Reading mutations in a nanobody against a Flavobacterium thioredoxin family protein

The starting design is a nanobody modelled against the C-terminal region of a thioredoxin family protein from an unclassified Flavobacterium. Nothing here was measured: all structures and effects on binding are computed.

Target: MAWSLFKSADEPANNIASFWIPLTASVQLNELLSASKEGFVLVFKHSTRCGISKNALKYFEKELDEVAQNNCYYLDLLNYRPVSNDIAQQWEVEHQSPQLIVLKDGKVLFSASHEQIDAKVVNRLYQI

Starting nanobody: QVQLQESGGGLVQAGGSLRLSCAASGIISNIIFMAWYRQTPGKQRERIAIIYSGDITGYVDSVKGRFTISRDDAKNTMYLQMNSLIPEDTAVYYCNLLKLTSDGPEDFWGRGTQVTVSS

Folding the sequences together gives this model.
Amino acid sequence: MAWSLFKSADEPANNIASFWIPLTASVQLNELLSASKEGFVLVFKHSTRCGISKNALKYFEKELDEVAQNNCYYLDLLNYRPVSNDIAQQWEVEHQSPQLIVLKDGKVLFSASHEQIDAKVVNRLYQI
Amino acid sequence: QVQLQESGGGLVQAGGSLRLSCAASGIISNIIFMAWYRQTPGKQRERIAIIYSGDITGYVDSVKGRFTISRDDAKNTMYLQMNSLIPEDTAVYYCNLLKLTSDGPEDFWGRGTQVTVSS
């Protein structure tokens, strides 16, 4: 009998890069802040229903340098809206979609939304 | 479009202090970070201190605890307070600013200011 349907329910949205770490629970938010004390942490908030959001994600993935891909978190806004609400409250960042948030030293370094999302800014942070 | 001007360099006795200033003029919006670099003859420019938005800062080990970077956003000015100076701190100090422009990220540099620490 075919039980493979359970596996498809757990898969992330198709067509995203393999370097993304799923952000699916608010308990992870403290882990992200702690990880940001060792380097940069990226959070990309994305809505899978929105064509603008899909294009922003694709261009960001294409342009992001490999050195910057080690601590990148992906938040699916359709499935995990409460996590997004906790980010806005706890990190004091107004919600936007799509939105990139960069953390360093336990704080928000900057955020960008829509057409302001630019992987080249992140790449420059990793260059000395 | 953006111009940076350092000031506050000069000759100082070992153990002394200086405060460098970097005044930014022109269109200074969308700043990602500002930084101080230094360079001795024959060596590559070294980034020694960086400040991002808010109070987020970073330092190389050789200046940590002795140097403090800060910003005054109202004056569009960055500072480097340098304490407990040693002869090895002798260098040209450069101000750097990274901002996001319509063509992507762009660096701006000052002309530099000489700091000389005598024994």

Numbering is sequential along each chain, without an antibody scheme. In CDR1, Ile32 and Phe33 lie against a target helix carrying Val121, Arg124 and Leu125. In CDR2, Tyr52 covers target Phe40, Lys104, Leu109 and Leu125, with Ser53 and Ile56 along the neighbouring strands. In CDR3, Leu98 rests against target Arg124, and Asp107 forms a salt bridge with it. Each candidate is compared with the parent sequence, the best design up to that point.

Where is I56N/L98D predicted to stand relative to the parent sequence?

Result: Far behind. Ile56 lies against target Lys104 and Lys107, and Leu98 against Arg124, but the candidate has no reliable pose. Shorter polar side chains may fail to cover the hydrocarbon stems of these basic residues, though neither mutation is isolated.

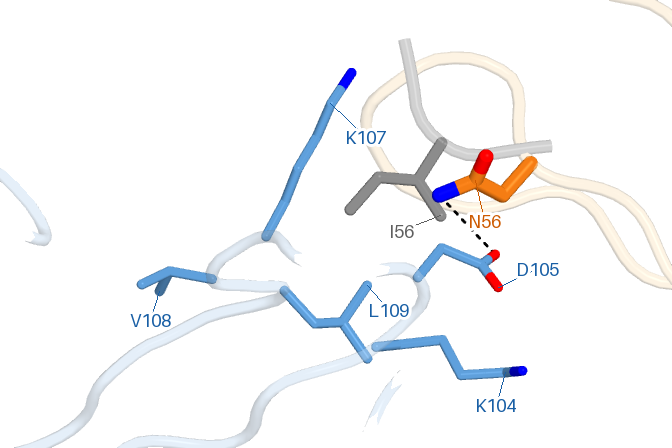
I56N near target Lys104, Asp105 and Lys107, with the old side chain gray, the new one orange and target residues blue. Here and below, any dashes link polar atoms that lie close in one sampled model; a bond that most other predictions lack is treated as absent in the text.

Is F33K/D55N/L100E predicted to be an improvement?

Result: No, a large step backward, again without a convincing pose. Phe33 covers target Arg124 and Leu125, while Asp55 only grazes target Lys107 and Leu100 brushes Gln116 and Val121. Putting a positive lysine beside the target's arginine is a plausible cause, but the three mutations cannot be separated.

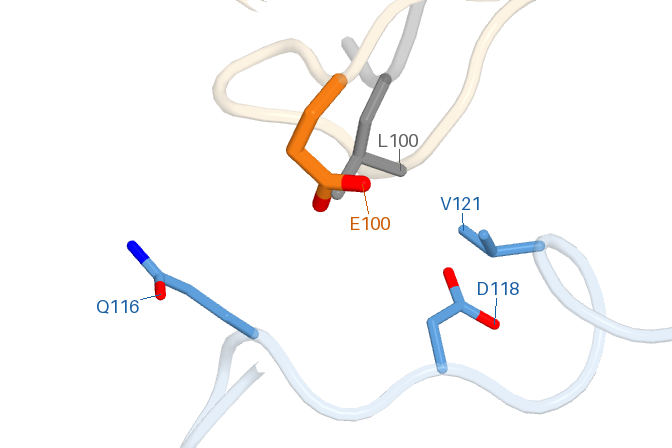
L100E near target Gln116, Asp118 and Val121.

Would S53P make predicted binding worse or better?

Result: Better. Ser53 hydrogen-bonds to the backbone of target Leu109, whereas proline only skims that residue. The contacts do not explain the gain; proline may stiffen CDR2. S53P joins the parent sequence.

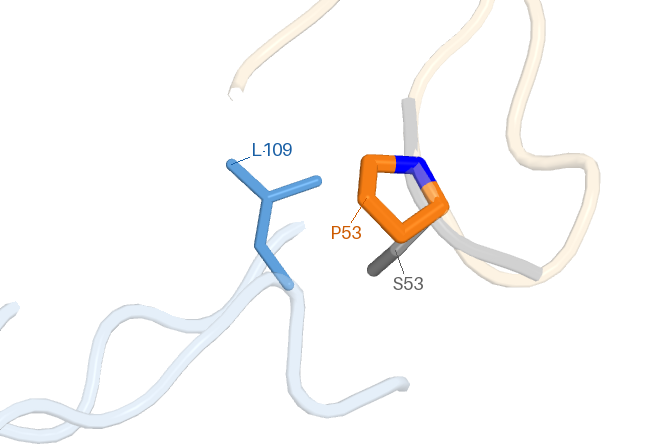
S53P beside target Leu109.

Does T57V/K99M/P105G make a better binder in the model?

Result: Yes, and all three are kept. Pro105 lies against target Lys120 and Val121; glycine instead makes a backbone hydrogen bond to Asp118. Leu100 settles against target Ala112 and Gln116, while Tyr37 loses target Ile128 and Ile56 loses Lys107. Neither Val57 nor Met99 holds a steady contact. CDR3 may seat better, but no mutation earns sole credit.

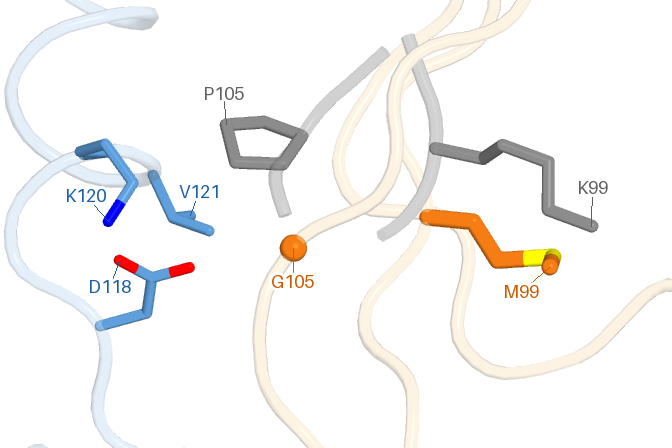
P105G and K99M with target Asp118, Lys120 and Val121.

Is Y52L/G54F expected to bind more weakly or more strongly?

Result: More strongly, so both are kept. Leu52 preserves tyrosine's contacts with target Phe40 and Leu109. Phe54 lies against target Lys107, which glycine hardly reaches. Pro53 also closes on target Leu109, and framework Arg47 on Gln127. The pair probably gives a snugger nonpolar fit along the strands.

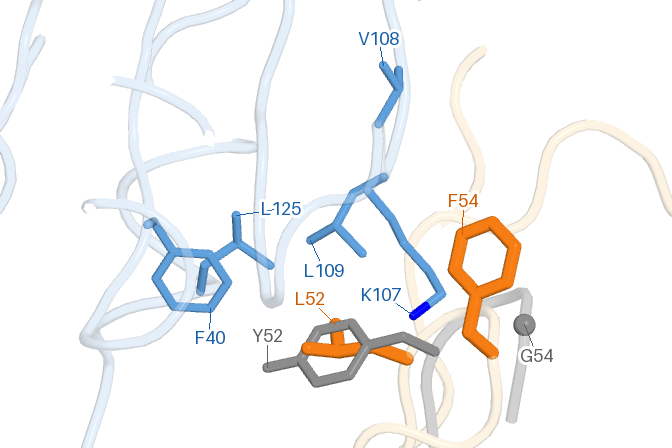
Y52L and G54F with target Phe40, Lys107 and Leu109.

Is G104A tolerated without loss of predicted affinity?

Result: No, predicted affinity falls. Gly104 lightly touches target Glu115, Gln116 and Asp118. Alanine presses against Asp118, and the Thr101 backbone gains a hydrogen bond to target Gln116. Since added contact does not help, CDR3 may need glycine's backbone freedom here.

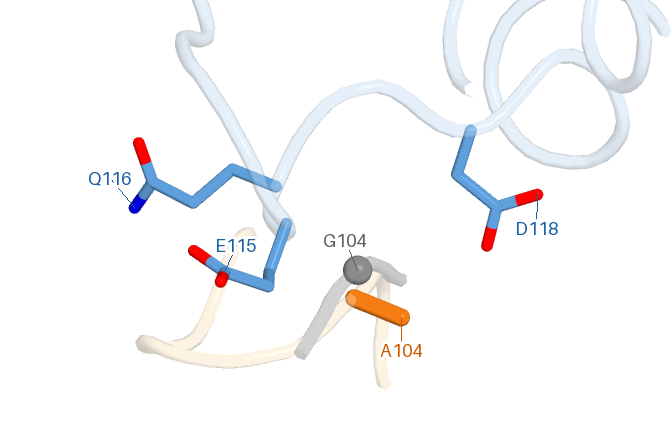
G104A near target Glu115, Gln116 and Asp118.

Where does the model place F33W/L100M relative to the parent sequence?

Result: Behind it. Trp33 still covers target Arg124 and Leu125, and Met100 adds Phe110 to leucine's contacts with Ala112 and Gln116. However, framework hydrogen bonds disappear: Tyr37 to target Arg124, and Arg47 to the backbone of Leu125 and Gln127. The larger side chains may shift the nanobody enough to break them.

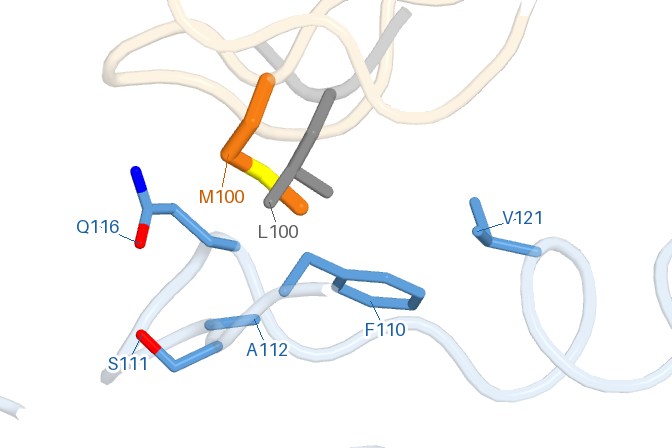
L100M among target Phe110, Ala112 and Gln116.

Is F54L/S102A/G104I a predicted improvement?

Result: No, a large step backward. Leu54 keeps the contact with target Lys107, Ala102 brushes Glu115 and Gln116 as serine does, and Ile104 grazes only Asp118. These small changes leave the drop unexplained, although losing Gly104 fits the alanine result.

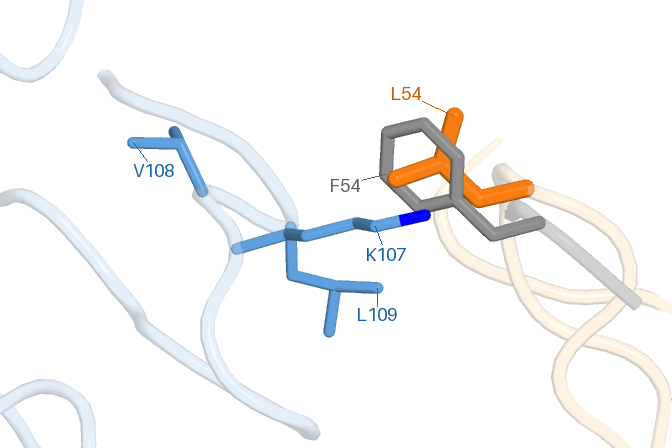
F54L beside target Lys107, Val108 and Leu109.

Would I56M make computed binding worse or better?

Result: About the same, so Ile56 stays. Methionine keeps isoleucine's contacts with target Lys104 and Asp105 and also reaches Lys107. Its greater flexibility may offset the extra contact.

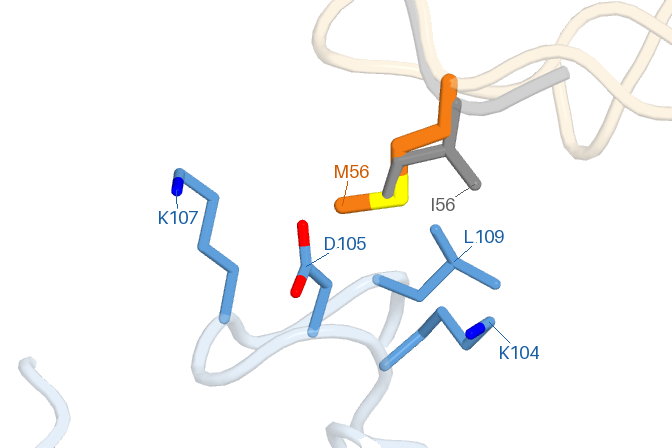
I56M with target Lys104, Asp105 and Lys107.

Does F33M/I56L make a better binder in the model?

Result: No, a worse one. Met33 scarcely reaches target Arg124 and gives up phenylalanine's contact with Leu125. Leu56 keeps target Asp105 but loses Lys104. Thinner packing at either site could outweigh a new backbone hydrogen bond between Gly104 and target Glu115.

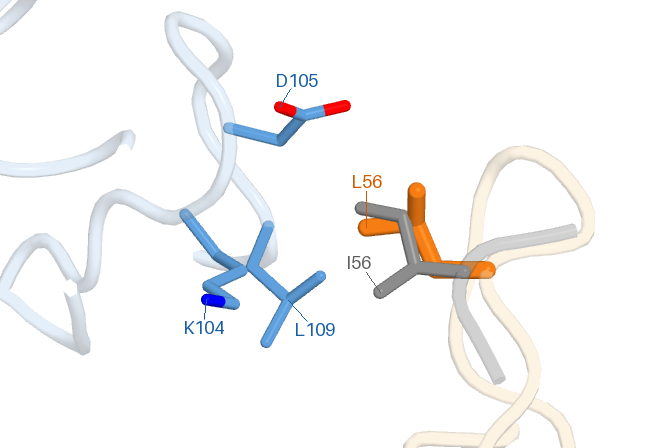
I56L near target Lys104, Asp105 and Leu109.

Is G104Y expected to bind more weakly or more strongly?

Result: More weakly. Like alanine, tyrosine turns glycine's light touch on target Asp118 into firm contact, and Thr101 bonds to target Gln116. Even separating Arg47 from the like charge of target Arg124 does not compensate. Small and large replacements both lose ground, which points to a backbone preference for glycine.

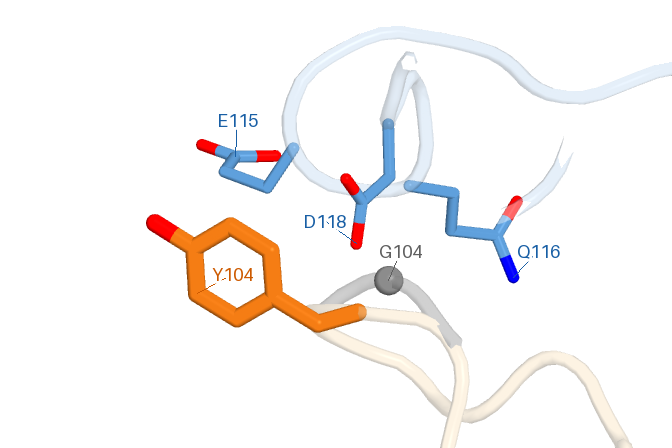
G104Y near target Glu115, Gln116 and Asp118.

Is P53S/V57T tolerated without loss of predicted affinity?

Result: Yes, predicted affinity is roughly unchanged. Ser53 only brushes target Leu109, where proline sits snugly, and position 57 has no steady contact either way. Proline's earlier advantage may depend on its neighbours, which have since changed. The parent sequence keeps Pro53 and Val57.

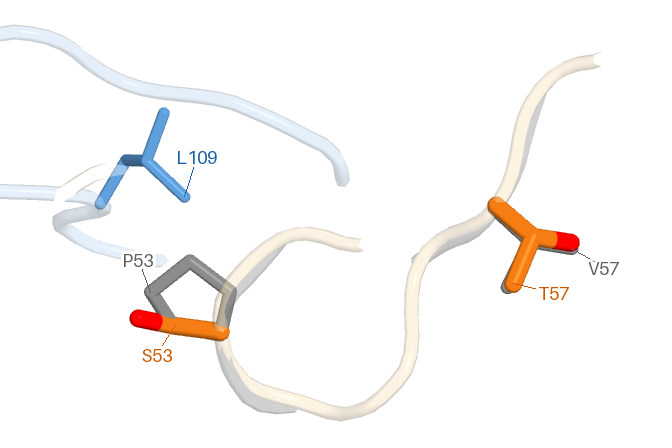
P53S and V57T with target Leu109.

Where is L98Y predicted to stand relative to the parent sequence?

Result: Behind it. Tyrosine contacts target Val121 and Arg124 just as leucine does, but the backbone hydrogen bond from Gly105 to target Asp118 is lost. The bulky ring may nudge CDR3 out of position.

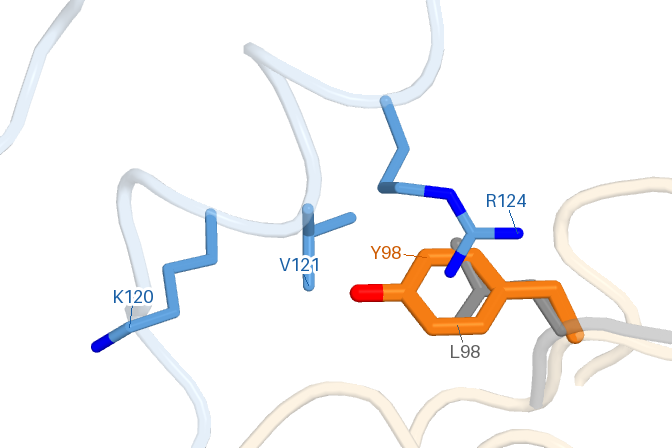
L98Y with target Lys120, Val121 and Arg124.

Is T101I predicted to be an improvement?

Result: No, roughly equal, so Thr101 stays. Both side chains make only glancing contact with target Gln116, so extra hydrophobicity probably has little to act on.

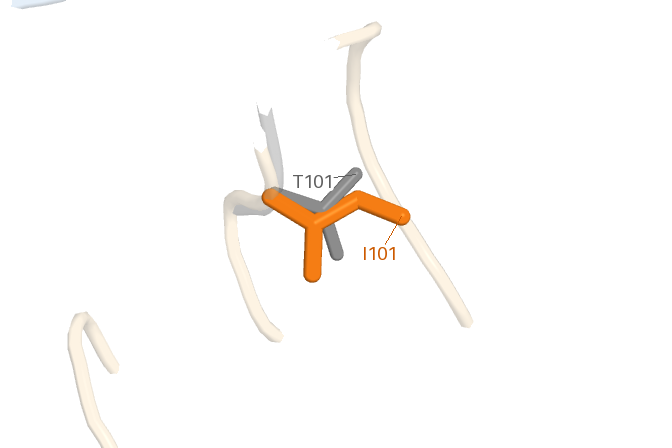
T101I, with no target residue close enough to be drawn.

Would I32V/F54D/L98M make predicted binding worse or better?

Result: Worse. Val32 retains target Phe110 and Val121, Met98 retains Val121 and Arg124, and Asp54 replaces ring packing against Lys107 with a salt bridge. Arg47 and Ile50 even gain contact with target Ile128. The contacts give no clear cause; an exposed salt bridge may be worth less than the nonpolar contact it replaces.

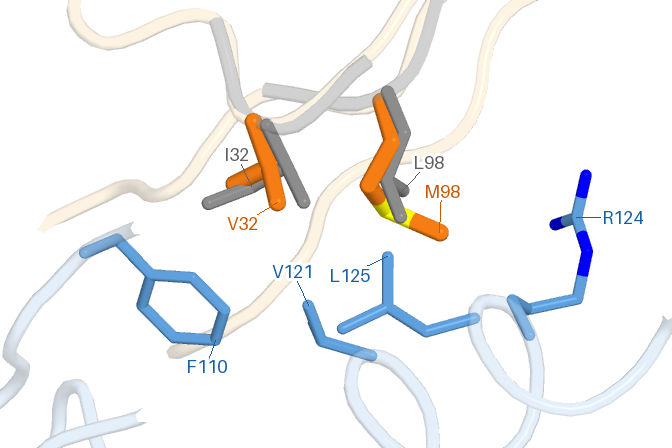
I32V and L98M with target Phe110, Val121 and Arg124.

Does L52R/G105R make a better binder in the model?

Result: No, a far worse one, with no dependable pose. Leu52 covers target Phe40 and Leu109, a poor place to bury a charge, and Gly105 bonds to target Asp118 through its backbone, perhaps leaving little room for a long side chain. Either arginine could be responsible.

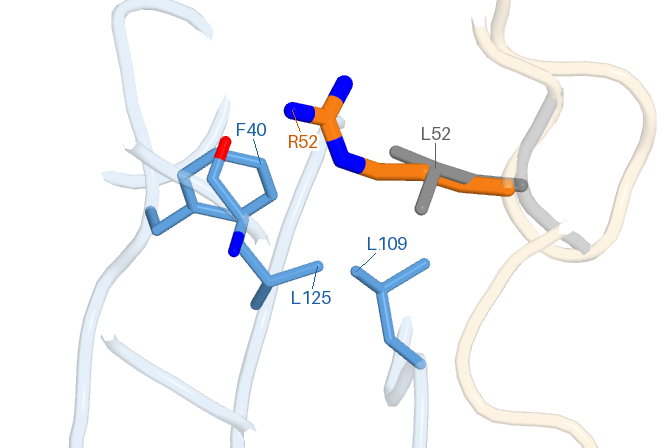
L52R, overlaid on the parent's pose, with target Phe40, Leu109 and Leu125.

Is F33Y/I56E/D107Y expected to bind more weakly or more strongly?

Result: Much more weakly. Tyr33 keeps target Leu125 but loses Arg124. Tyr107 trades the salt bridge with that arginine for packing and a hydrogen bond, and Asn96 loses its bond to it. Glu56 pairs with target Lys104 but sits near negative Asp105. Both the disturbed arginine site and this repulsion may contribute.

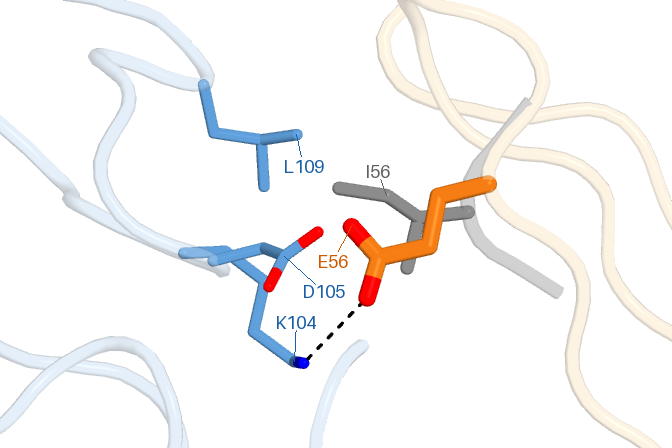
I56E with target Lys104, Asp105 and Leu109.

The best design overall carries Y52L/S53P/G54F/T57V/K99M/P105G. It is predicted to bind far better than the start, and its interface is modelled with confidence.

Final nanobody: QVQLQESGGGLVQAGGSLRLSCAASGIISNIIFMAWYRQTPGKQRERIAIILPFDIVGYVDSVKGRFTISRDDAKNTMYLQMNSLIPEDTAVYYCNLLMLTSDGGEDFWGRGTQVTVSS

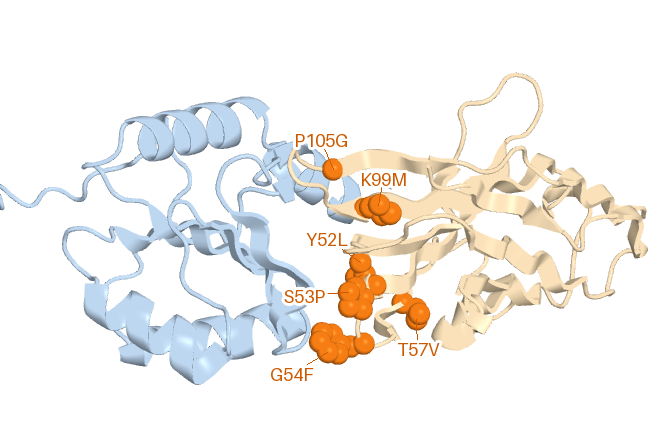
The final complex, with the target pale blue, the nanobody pale orange and side chains that differ from the start as orange spheres.

The predictions favor a binder that surrounds target Arg124, with Phe33 and Leu98 packed against it, Asp107 pairing with its charge, and Tyr37 and Asn96 supplying hydrogen bonds. Framework Arg47 bonds to the nearby target backbone. Nonpolar side chains suit the rest: Ile32 on target Phe110 and Val121, Leu52 on Phe40 and Leu109, Phe54 on Lys107, isoleucine or methionine at 56 on Lys104 and Asp105, and Leu100 on Ala112 and Gln116. CDR3 fares best with glycine at 104 and 105, the latter bonding to target Asp118, while positions 53, 57 and 101 allow some latitude.

The predictions argue against replacing Gly104 or putting tyrosine at 98. They also disfavor changing Phe33 or placing charges at the nonpolar contact sites, though that evidence comes from combined mutations. For this target, an added contact or salt bridge does not by itself signal better predicted binding.